Designing a nanobody against UBX domain protein 8

How can a binder grip a surface where oily side chains lie among charged ones? This site on UBX domain protein 8, built mostly of loops, poses that problem: covering nonpolar groups is favorable, but stripping water from polar groups is costly unless they find new partners.

The target's sequence is: MFHLSSNFRLQRAVDWNSYLNIFIPQVVTVALRCPSGSIPRRRFFKSYSSQVLFDWMTKIGYHTSLYSLFTSFPRRPLEVEGGWSLQDIGITVDTVLNVEEKDPSN

The starting nanobody is: EVQLVESGGGLVQAGGSLRLSCAASGSFSDSYIVRWYRQAPGKQRELVASILSSGSTKYVDSVKGRFTISRDNAENTLYLQMNSLKPEDTAVYYCWDKRYSGTTREYWGQGTQVTVSS

Here is the predicted structure of the unmutated complex.
Amino acid sequence: MFHLSSNFRLQRAVDWNSYLNIFIPQVVTVALRCPSGSIPRRRFFKSYSSQVLFDWMTKIGYHTSLYSLFTSFPRRPLEVEGGWSLQDIGITVDTVLNVEEKDPSN
Amino acid sequence: EVQLVESGGGLVQAGGSLRLSCAASGSFSDSYIVRWYRQAPGKQRELVASILSSGSTKYVDSVKGRFTISRDNAENTLYLQMNSLKPEDTAVYYCWDKRYSGTTREYWGQGTQVTVSS
Repeated sequence: MFHLSSNFRLQRAVDWNSYLNIFIPQVVTVALRCPSGSIPRRRFFKSYSSQVLFDWMTKIGYHTSLYSLFTSFPRRPLEVEGGWSLQDIGITVDTVLNVEEKDPSN
Repeated sequence: EVQLVESGGGLVQAGGSLRLSCAASGSFSDSYIVRWYRQAPGKQRELVASILSSGSTKYVDSVKGRFTISRDNAENTLYLQMNSLKPEDTAVYYCWDKRYSGTTREYWGQGTQVTVSS
């Protein structure tokens, strides 16, 4: 569990952002385009495991036994195996993912 | 149909270097994760290094700082630069490719032998 939201670190970091590694963790907004038509949004630290996206999808009612997350361009299933962070899998900017039923052959 | 062909293996003394290549017959731009595995005699195949389409990499601890995975999408080639080789790096090295084109597909190369003598 890492929220780098301690007041100590947030208070110090702002002027360094454009030149040096910033001390404040970067966040992204992820939107899930759901089969219901709803598009809920949440913020995540880029350093979080990509598994948090699947946990979120499950919490809102789309269980991984029937559903998965897909990228838009190119369209492909989102990979979580191997402990990759959001940053690692290329979710470095605000991103829309699609909640889609799994292919029965999957 | 994608075919993967490894090359660059051989015999090298401990402390030496080798560069492995994996050439793909199809477009590597369609793959979203590519890996090197290795299998030593009498052992199970183990993951060595991974590279995502994003460019992010991971390595097994035993090769960190010594091995570098990279890919060249224009040449459809995956590389493994192996420096400071040790006898325990002796294995058959395999290229592996996972991609999506309406369905998920995995492809394996035939392997290239690396032998590190002391």

All structures and outcomes here come from computer prediction, not from experiment.

At the start, the nanobody's CDR2 loop lies against the target's Trp84, Asp88 and Ile89, while CDR1 and CDR3 meet the stretch from Arg75 to Glu79. Below, residues numbered 70 to 90 and Asp103 belong to the target; all others, and all mutations, belong to the nanobody. Each mutant is made from, and compared with, the current lead, the best design so far.

1. Tyr32 rests on the target's Arg76 and Glu79, Leu52 on Trp84 and Ile89, and Tyr100 on Arg75 through Pro77, hydrogen-bonding to Arg75. What does p.Tyr32Leu/p.Leu52Ile/p.Tyr100Phe do? It is predicted to stabilize the complex and becomes the current lead. Leu32 meets Arg76 and Pro77, Ile52 adds Asp88, and Phe100 keeps the packing without the hydrogen bond. Ser29 gains a backbone hydrogen bond with Arg76. Better nonpolar fit may be responsible, though no single mutation can be credited.

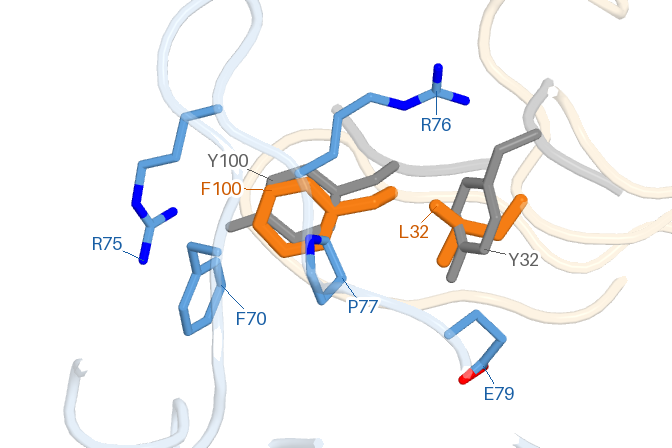
Mutations p.Tyr32Leu/p.Tyr100Phe near Arg75, Arg76, Pro77 and Glu79, with old side chains gray, new ones orange and target residues blue. These views use one predicted model apiece and draw its polar contacts as dashes; only those that persist from model to model count as bonds in the text.

2. What follows from p.Ser31Trp/p.Arg35Leu/p.Lys58Arg, given that Ser31 has a backbone hydrogen bond with the target's Arg76, Arg35 a salt bridge with Glu81, and Lys58 contact with Trp84? The prediction is strong destabilization. No reliable binding arrangement emerges, so contacts cannot identify the cause.

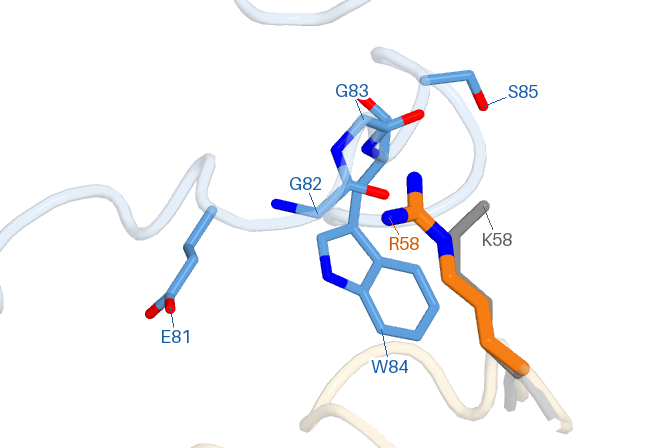
Mutation p.Lys58Arg, overlaid on the lead's pose, near target Gly82, Gly83 and Trp84.

3. Ile33 touches the target's Glu79, Arg35 pairs with Glu81, and Thr57 grazes Trp84. How does p.Ile33Asn/p.Arg35His/p.Thr57Ile fare? It is predicted to destabilize the complex greatly, and its placement is uncertain. Like the previous mutant it loses Arg35, which suggests, without proving, that this arginine matters.

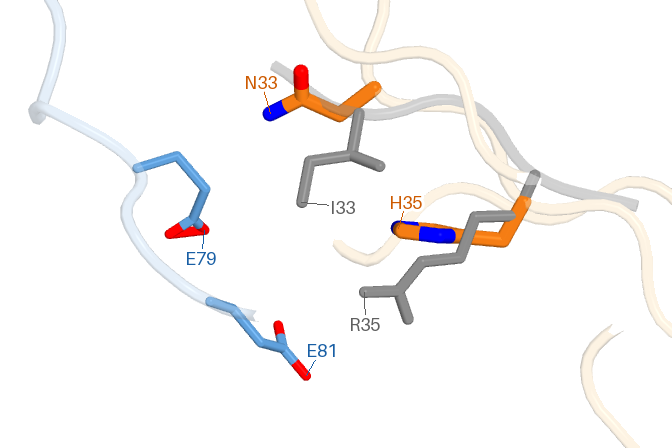
Mutations p.Ile33Asn/p.Arg35His, overlaid on the lead's pose, near target Glu79 and Glu81.

4. Ser54 in CDR2 hydrogen-bonds to the backbone of the target's Asp88 and touches Ile89. What does p.Ser54Phe do? The modelled complex is destabilized. The ring lies against Ile89 and Gly90, and Ile33 reaches Trp84, but this apparently cannot repay the lost hydrogen bond.

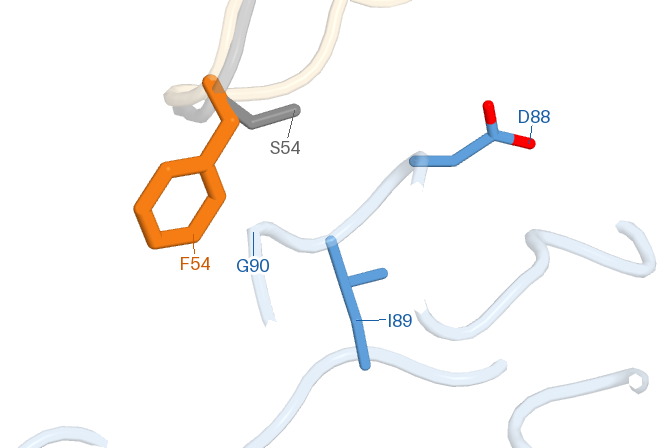
Mutation p.Ser54Phe beside target Asp88, Ile89 and Gly90.

5. What happens when p.Ile33Ser shrinks the CDR1 side chain resting on the target's Glu79? Predicted stability is about the same. Ser33 only brushes Glu79 and Ile52 leaves Asp88. Perhaps in compensation, Lys58 bonds to the Gly82 and Gly83 backbone and Lys98 pairs with Glu81.

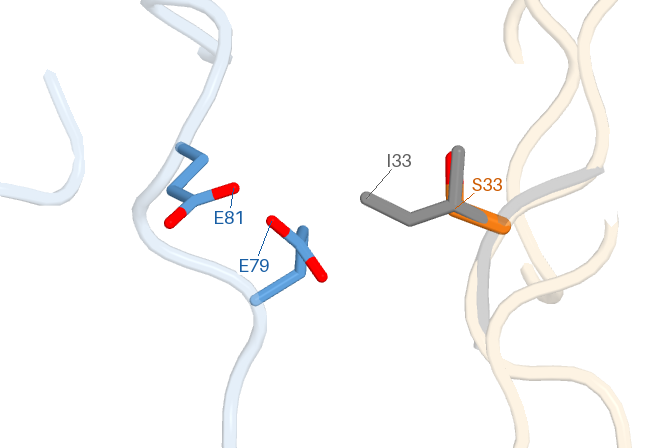
Mutation p.Ile33Ser beside target Glu79 and Glu81.

6. And p.Ile33Leu, which reshapes that same neighbor of Glu79? This leaves computed stability essentially unchanged, and the current lead stands. Leu33 meets the target's Trp84, nearby contacts shuffle, and Arg35 loses its salt bridge. Position 33 seems tolerant, and that bridge itself seems dispensable.

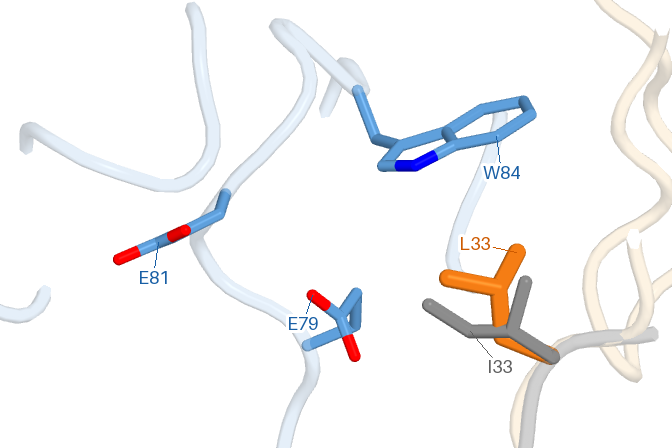
Mutation p.Ile33Leu with target Glu79, Glu81 and Trp84.

7. Ser29 and Ser54 make backbone-mediated hydrogen bonds with the target's Arg76 and Asp88, respectively, and Lys58 leans on Trp84. What comes of p.Ser29Phe/p.Ser54Gly/p.Lys58Asp? A large destabilization is predicted, with no trustworthy model of the complex. Losing the hydroxyl at 54 or reversing the charge at 58 could contribute.

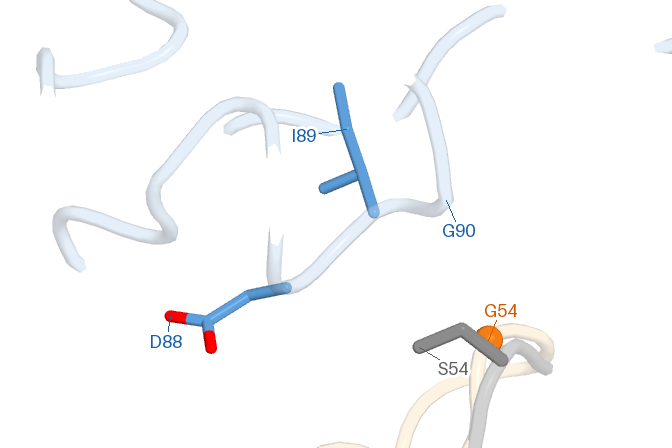
Mutation p.Ser54Gly, overlaid on the lead's pose, near target Asp88, Ile89 and Gly90.

8. Ser54 and Ser56 both bond to the target's Asp88 backbone, and touch Ile89 and Trp84, respectively. What does p.Ser54Thr/p.Ser56Ala do? The pair is predicted to stabilize the complex and is carried forward. Thr54 keeps its bond and adds packing against Asp88, Ala56 stays on Trp84 and Asp88 without bonding, and Ile33 reaches Trp84. Together they plausibly improve nonpolar coverage while preserving a polar anchor.

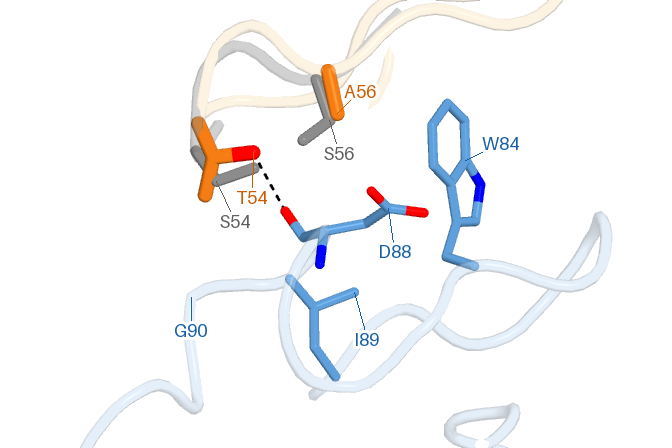
Mutations p.Ser54Thr/p.Ser56Ala with target Trp84, Asp88 and Ile89.

9. How does p.Ser50Ala/p.Thr54Phe/p.Gly102Pro fare, where Ser50 contacts the target's Trp84, Thr54 bonds to Asp88, and Gly102 skims Asp103? It strongly destabilizes the predicted complex. Ala50 hardly reaches Trp84, Pro102 has no lasting contact, and Phe54 sits on Ile89 and Gly90 without the hydrogen bond. That loss echoes mutant 4, though the other mutations may add to it.

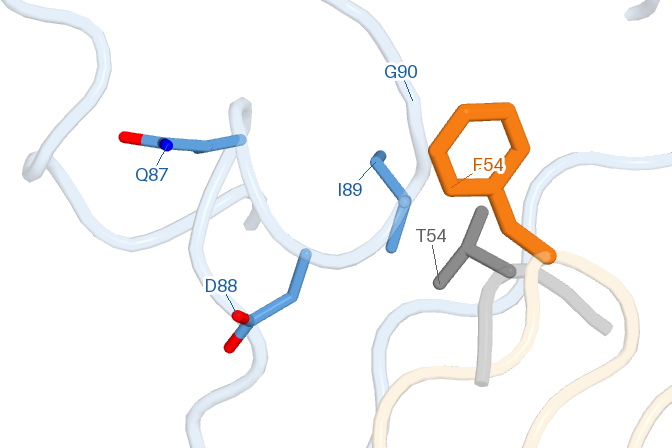
Mutation p.Thr54Phe with target Asp88, Ile89 and Gly90.

10. Ser29 and Ser53 graze the target's Arg76, while Lys58 lies on Gly82 and Trp84. What is the effect of p.Ser29Asp/p.Ser53Asp/p.Lys58Val? Computed stability falls sharply. Asp53 forms a salt bridge with Arg76, but Asp29 stays marginal, Val58 retains only Trp84, and Ile52 leaves Asp88. Losing lysine's reach and charge may outweigh the new pairing.

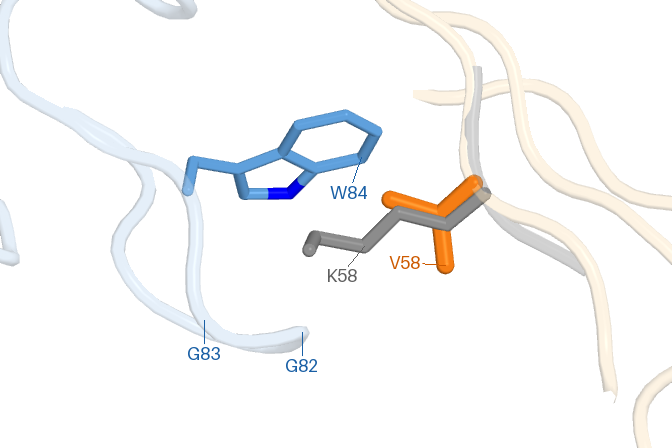
Mutation p.Lys58Val near target Gly82, Gly83 and Trp84.

11. Ile52 contacts the target's Trp84, Asp88 and Ile89, and Lys58 contacts Gly82 and Trp84. What about p.Ile52Leu/p.Lys58Thr? This mutant is predicted to destabilize the complex. Leu52 keeps the same partners while Thr58 loses Gly82, hinting at position 58, although altered branching at 52 could also matter.

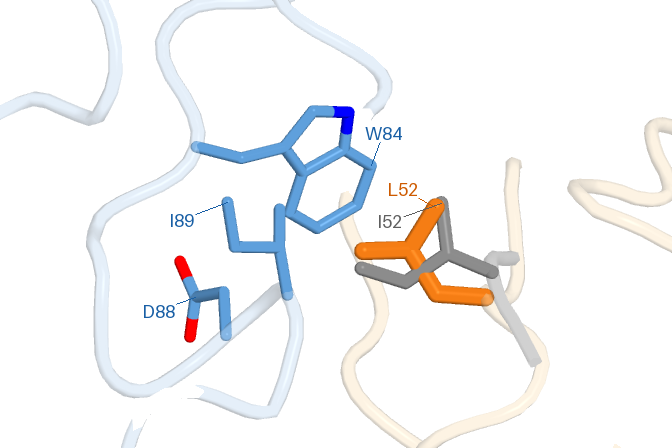
Mutation p.Ile52Leu with target Trp84, Asp88 and Ile89.

12. Leu32 in CDR1 now rests on the target's Pro77. What does p.Leu32Thr change? Destabilization is predicted. Thr32 only skims Pro77 and Glu79, and Ser31 loses its backbone bond with Arg76. Threonine is probably too short to cover the proline ring.

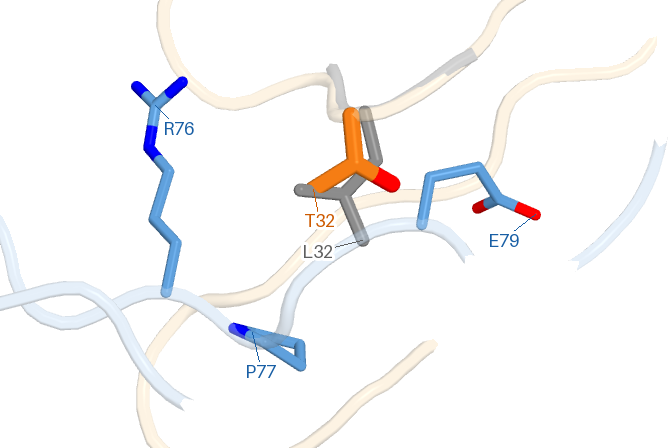
Mutation p.Leu32Thr near target Arg76, Pro77 and Glu79.

13. Ser53 in CDR2 lies just within reach of the target's Arg76. How does p.Ser53Glu fare? The modelled complex is about as stable as before, and the mutation is not kept. Glu53 also merely grazes Arg76, so a nearby opposite charge does not guarantee a salt bridge.

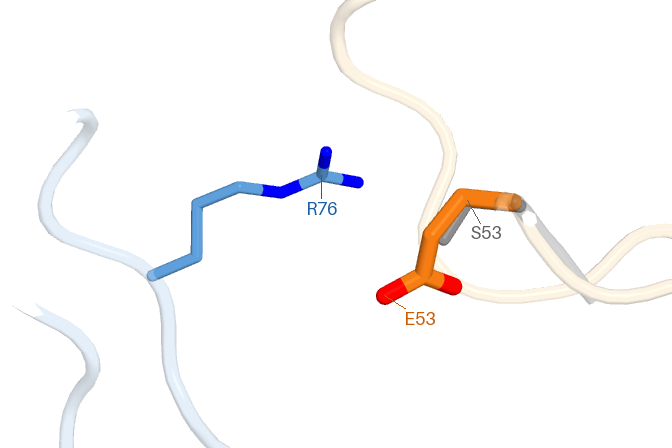
Mutation p.Ser53Glu beside target Arg76.

14. With Thr54 bonded to the target's Asp88 backbone and Lys58 against Gly82 and Trp84, what does p.Thr54Val/p.Lys58Leu do? It is predicted to destabilize the complex severely. Val54 keeps only Ile89 and Leu58 only Trp84. Ile33 and Ile52 also lose packing, despite gains elsewhere at Glu79 and Glu81. Valine resembles threonine but lacks its hydroxyl, a likely cost that cannot be separated from losing lysine.

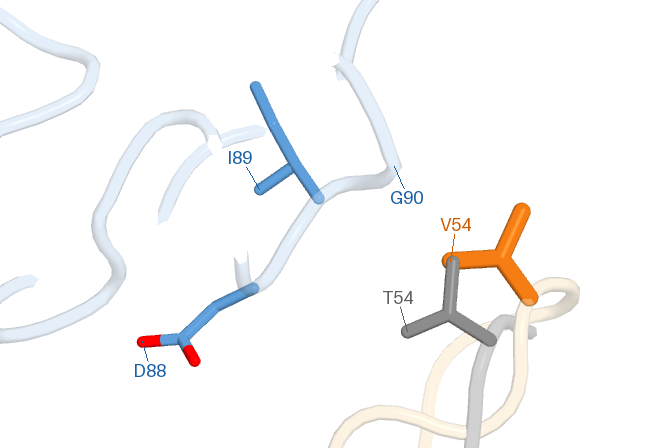
Mutation p.Thr54Val with target Asp88, Ile89 and Gly90.

15. Lys98 in CDR3 forms a salt bridge with the target's Glu79. What follows from p.Lys98Asn? The computed complex is destabilized. Asn98 finds no steady partner, although Lys58 gains bonds to the Gly82 and Gly83 backbone. This acidic patch seems to prefer a long, positive side chain.

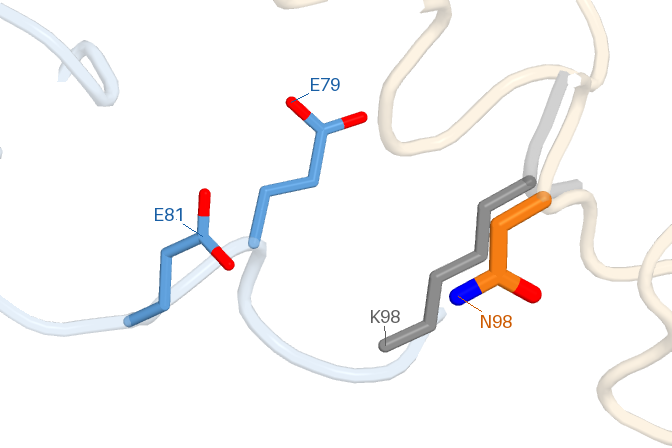
Mutation p.Lys98Asn near target Glu79 and Glu81.

16. Ser53 still only brushes the target's Arg76. What does p.Ser53Phe do? Stabilization is predicted, making this the current lead. Phe53 lies against Arg76, Leu78 and Ile89, probably covering nonpolar surface that serine and glutamate miss. Arg35 and Lys58 gain bonds to the target's backbone, while Ser31 and Phe100 lose their Arg76 interactions and Lys98 its Glu79 salt bridge.

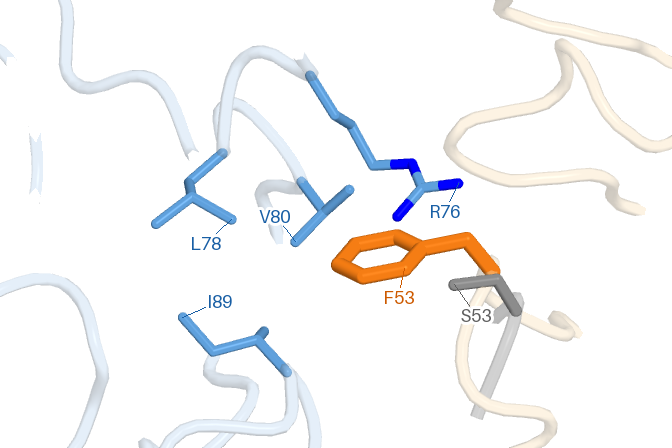
Mutation p.Ser53Phe with target Arg76, Leu78, Val80 and Ile89.

17. Leu32 touches the target's Arg76 and Pro77, and Ile52 touches Val80, Trp84, Asp88 and Ile89. What happens when p.Leu32Tyr/p.Ile52Leu restores the starting residues? The change is predicted to destabilize the complex. Tyr32 trades Pro77 for Glu79, bonding to its backbone, and Leu52 loses Val80. Lys98 regains its Glu79 bridge, but Arg35, Phe53 and Lys58 lose contacts. Poorer nonpolar fit is a plausible cause.

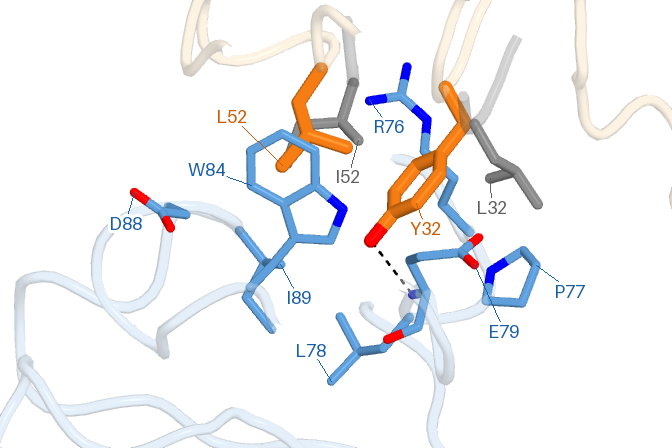
Mutations p.Leu32Tyr/p.Ile52Leu with target Arg76, Pro77, Glu79, Trp84 and Ile89.

The best design is mutant 16, which carries p.Tyr32Leu/p.Leu52Ile/p.Ser53Phe/p.Ser54Thr/p.Ser56Ala/p.Tyr100Phe. Its interface is modelled with confidence, and its complex is predicted to be far more stable than the starting one.

Its sequence is: EVQLVESGGGLVQAGGSLRLSCAASGSFSDSLIVRWYRQAPGKQRELVASIIFTGATKYVDSVKGRFTISRDNAENTLYLQMNSLKPEDTAVYYCWDKRFSGTTREYWGQGTQVTVSS

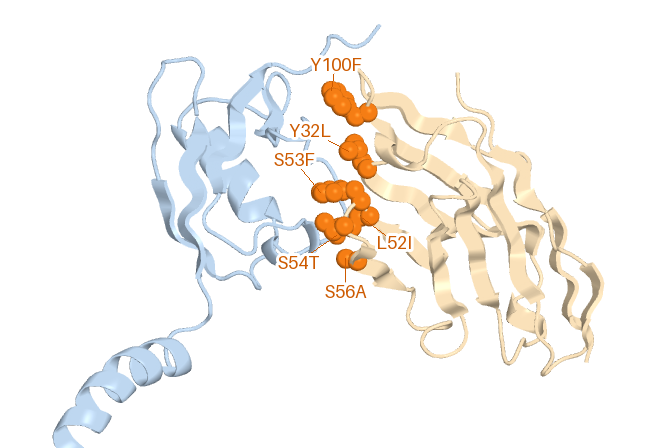
The whole final complex, with the target pale blue, the nanobody pale orange and side chains that differ from the start as orange spheres.

The predictions favor a largely nonpolar CDR2 over the target's Leu78, Val80, Trp84 and Ile89, with an aromatic ring at nanobody position 53 and a small hydroxyl-bearing residue at 54 to bond with the Asp88 backbone. They also favor leucine at 32 against Pro77 and lysine at 98 near Glu79 and Glu81. Ile52, Ala56 and Phe100 supply further packing, and Arg35 and Lys58 reach the target's backbone, though these were only changed alongside other residues. Position 33 allows some freedom. The predictions argue against removing the hydroxyl at 54, shortening 32 or neutralizing 98, and, less conclusively, against replacing Arg35 or Lys58.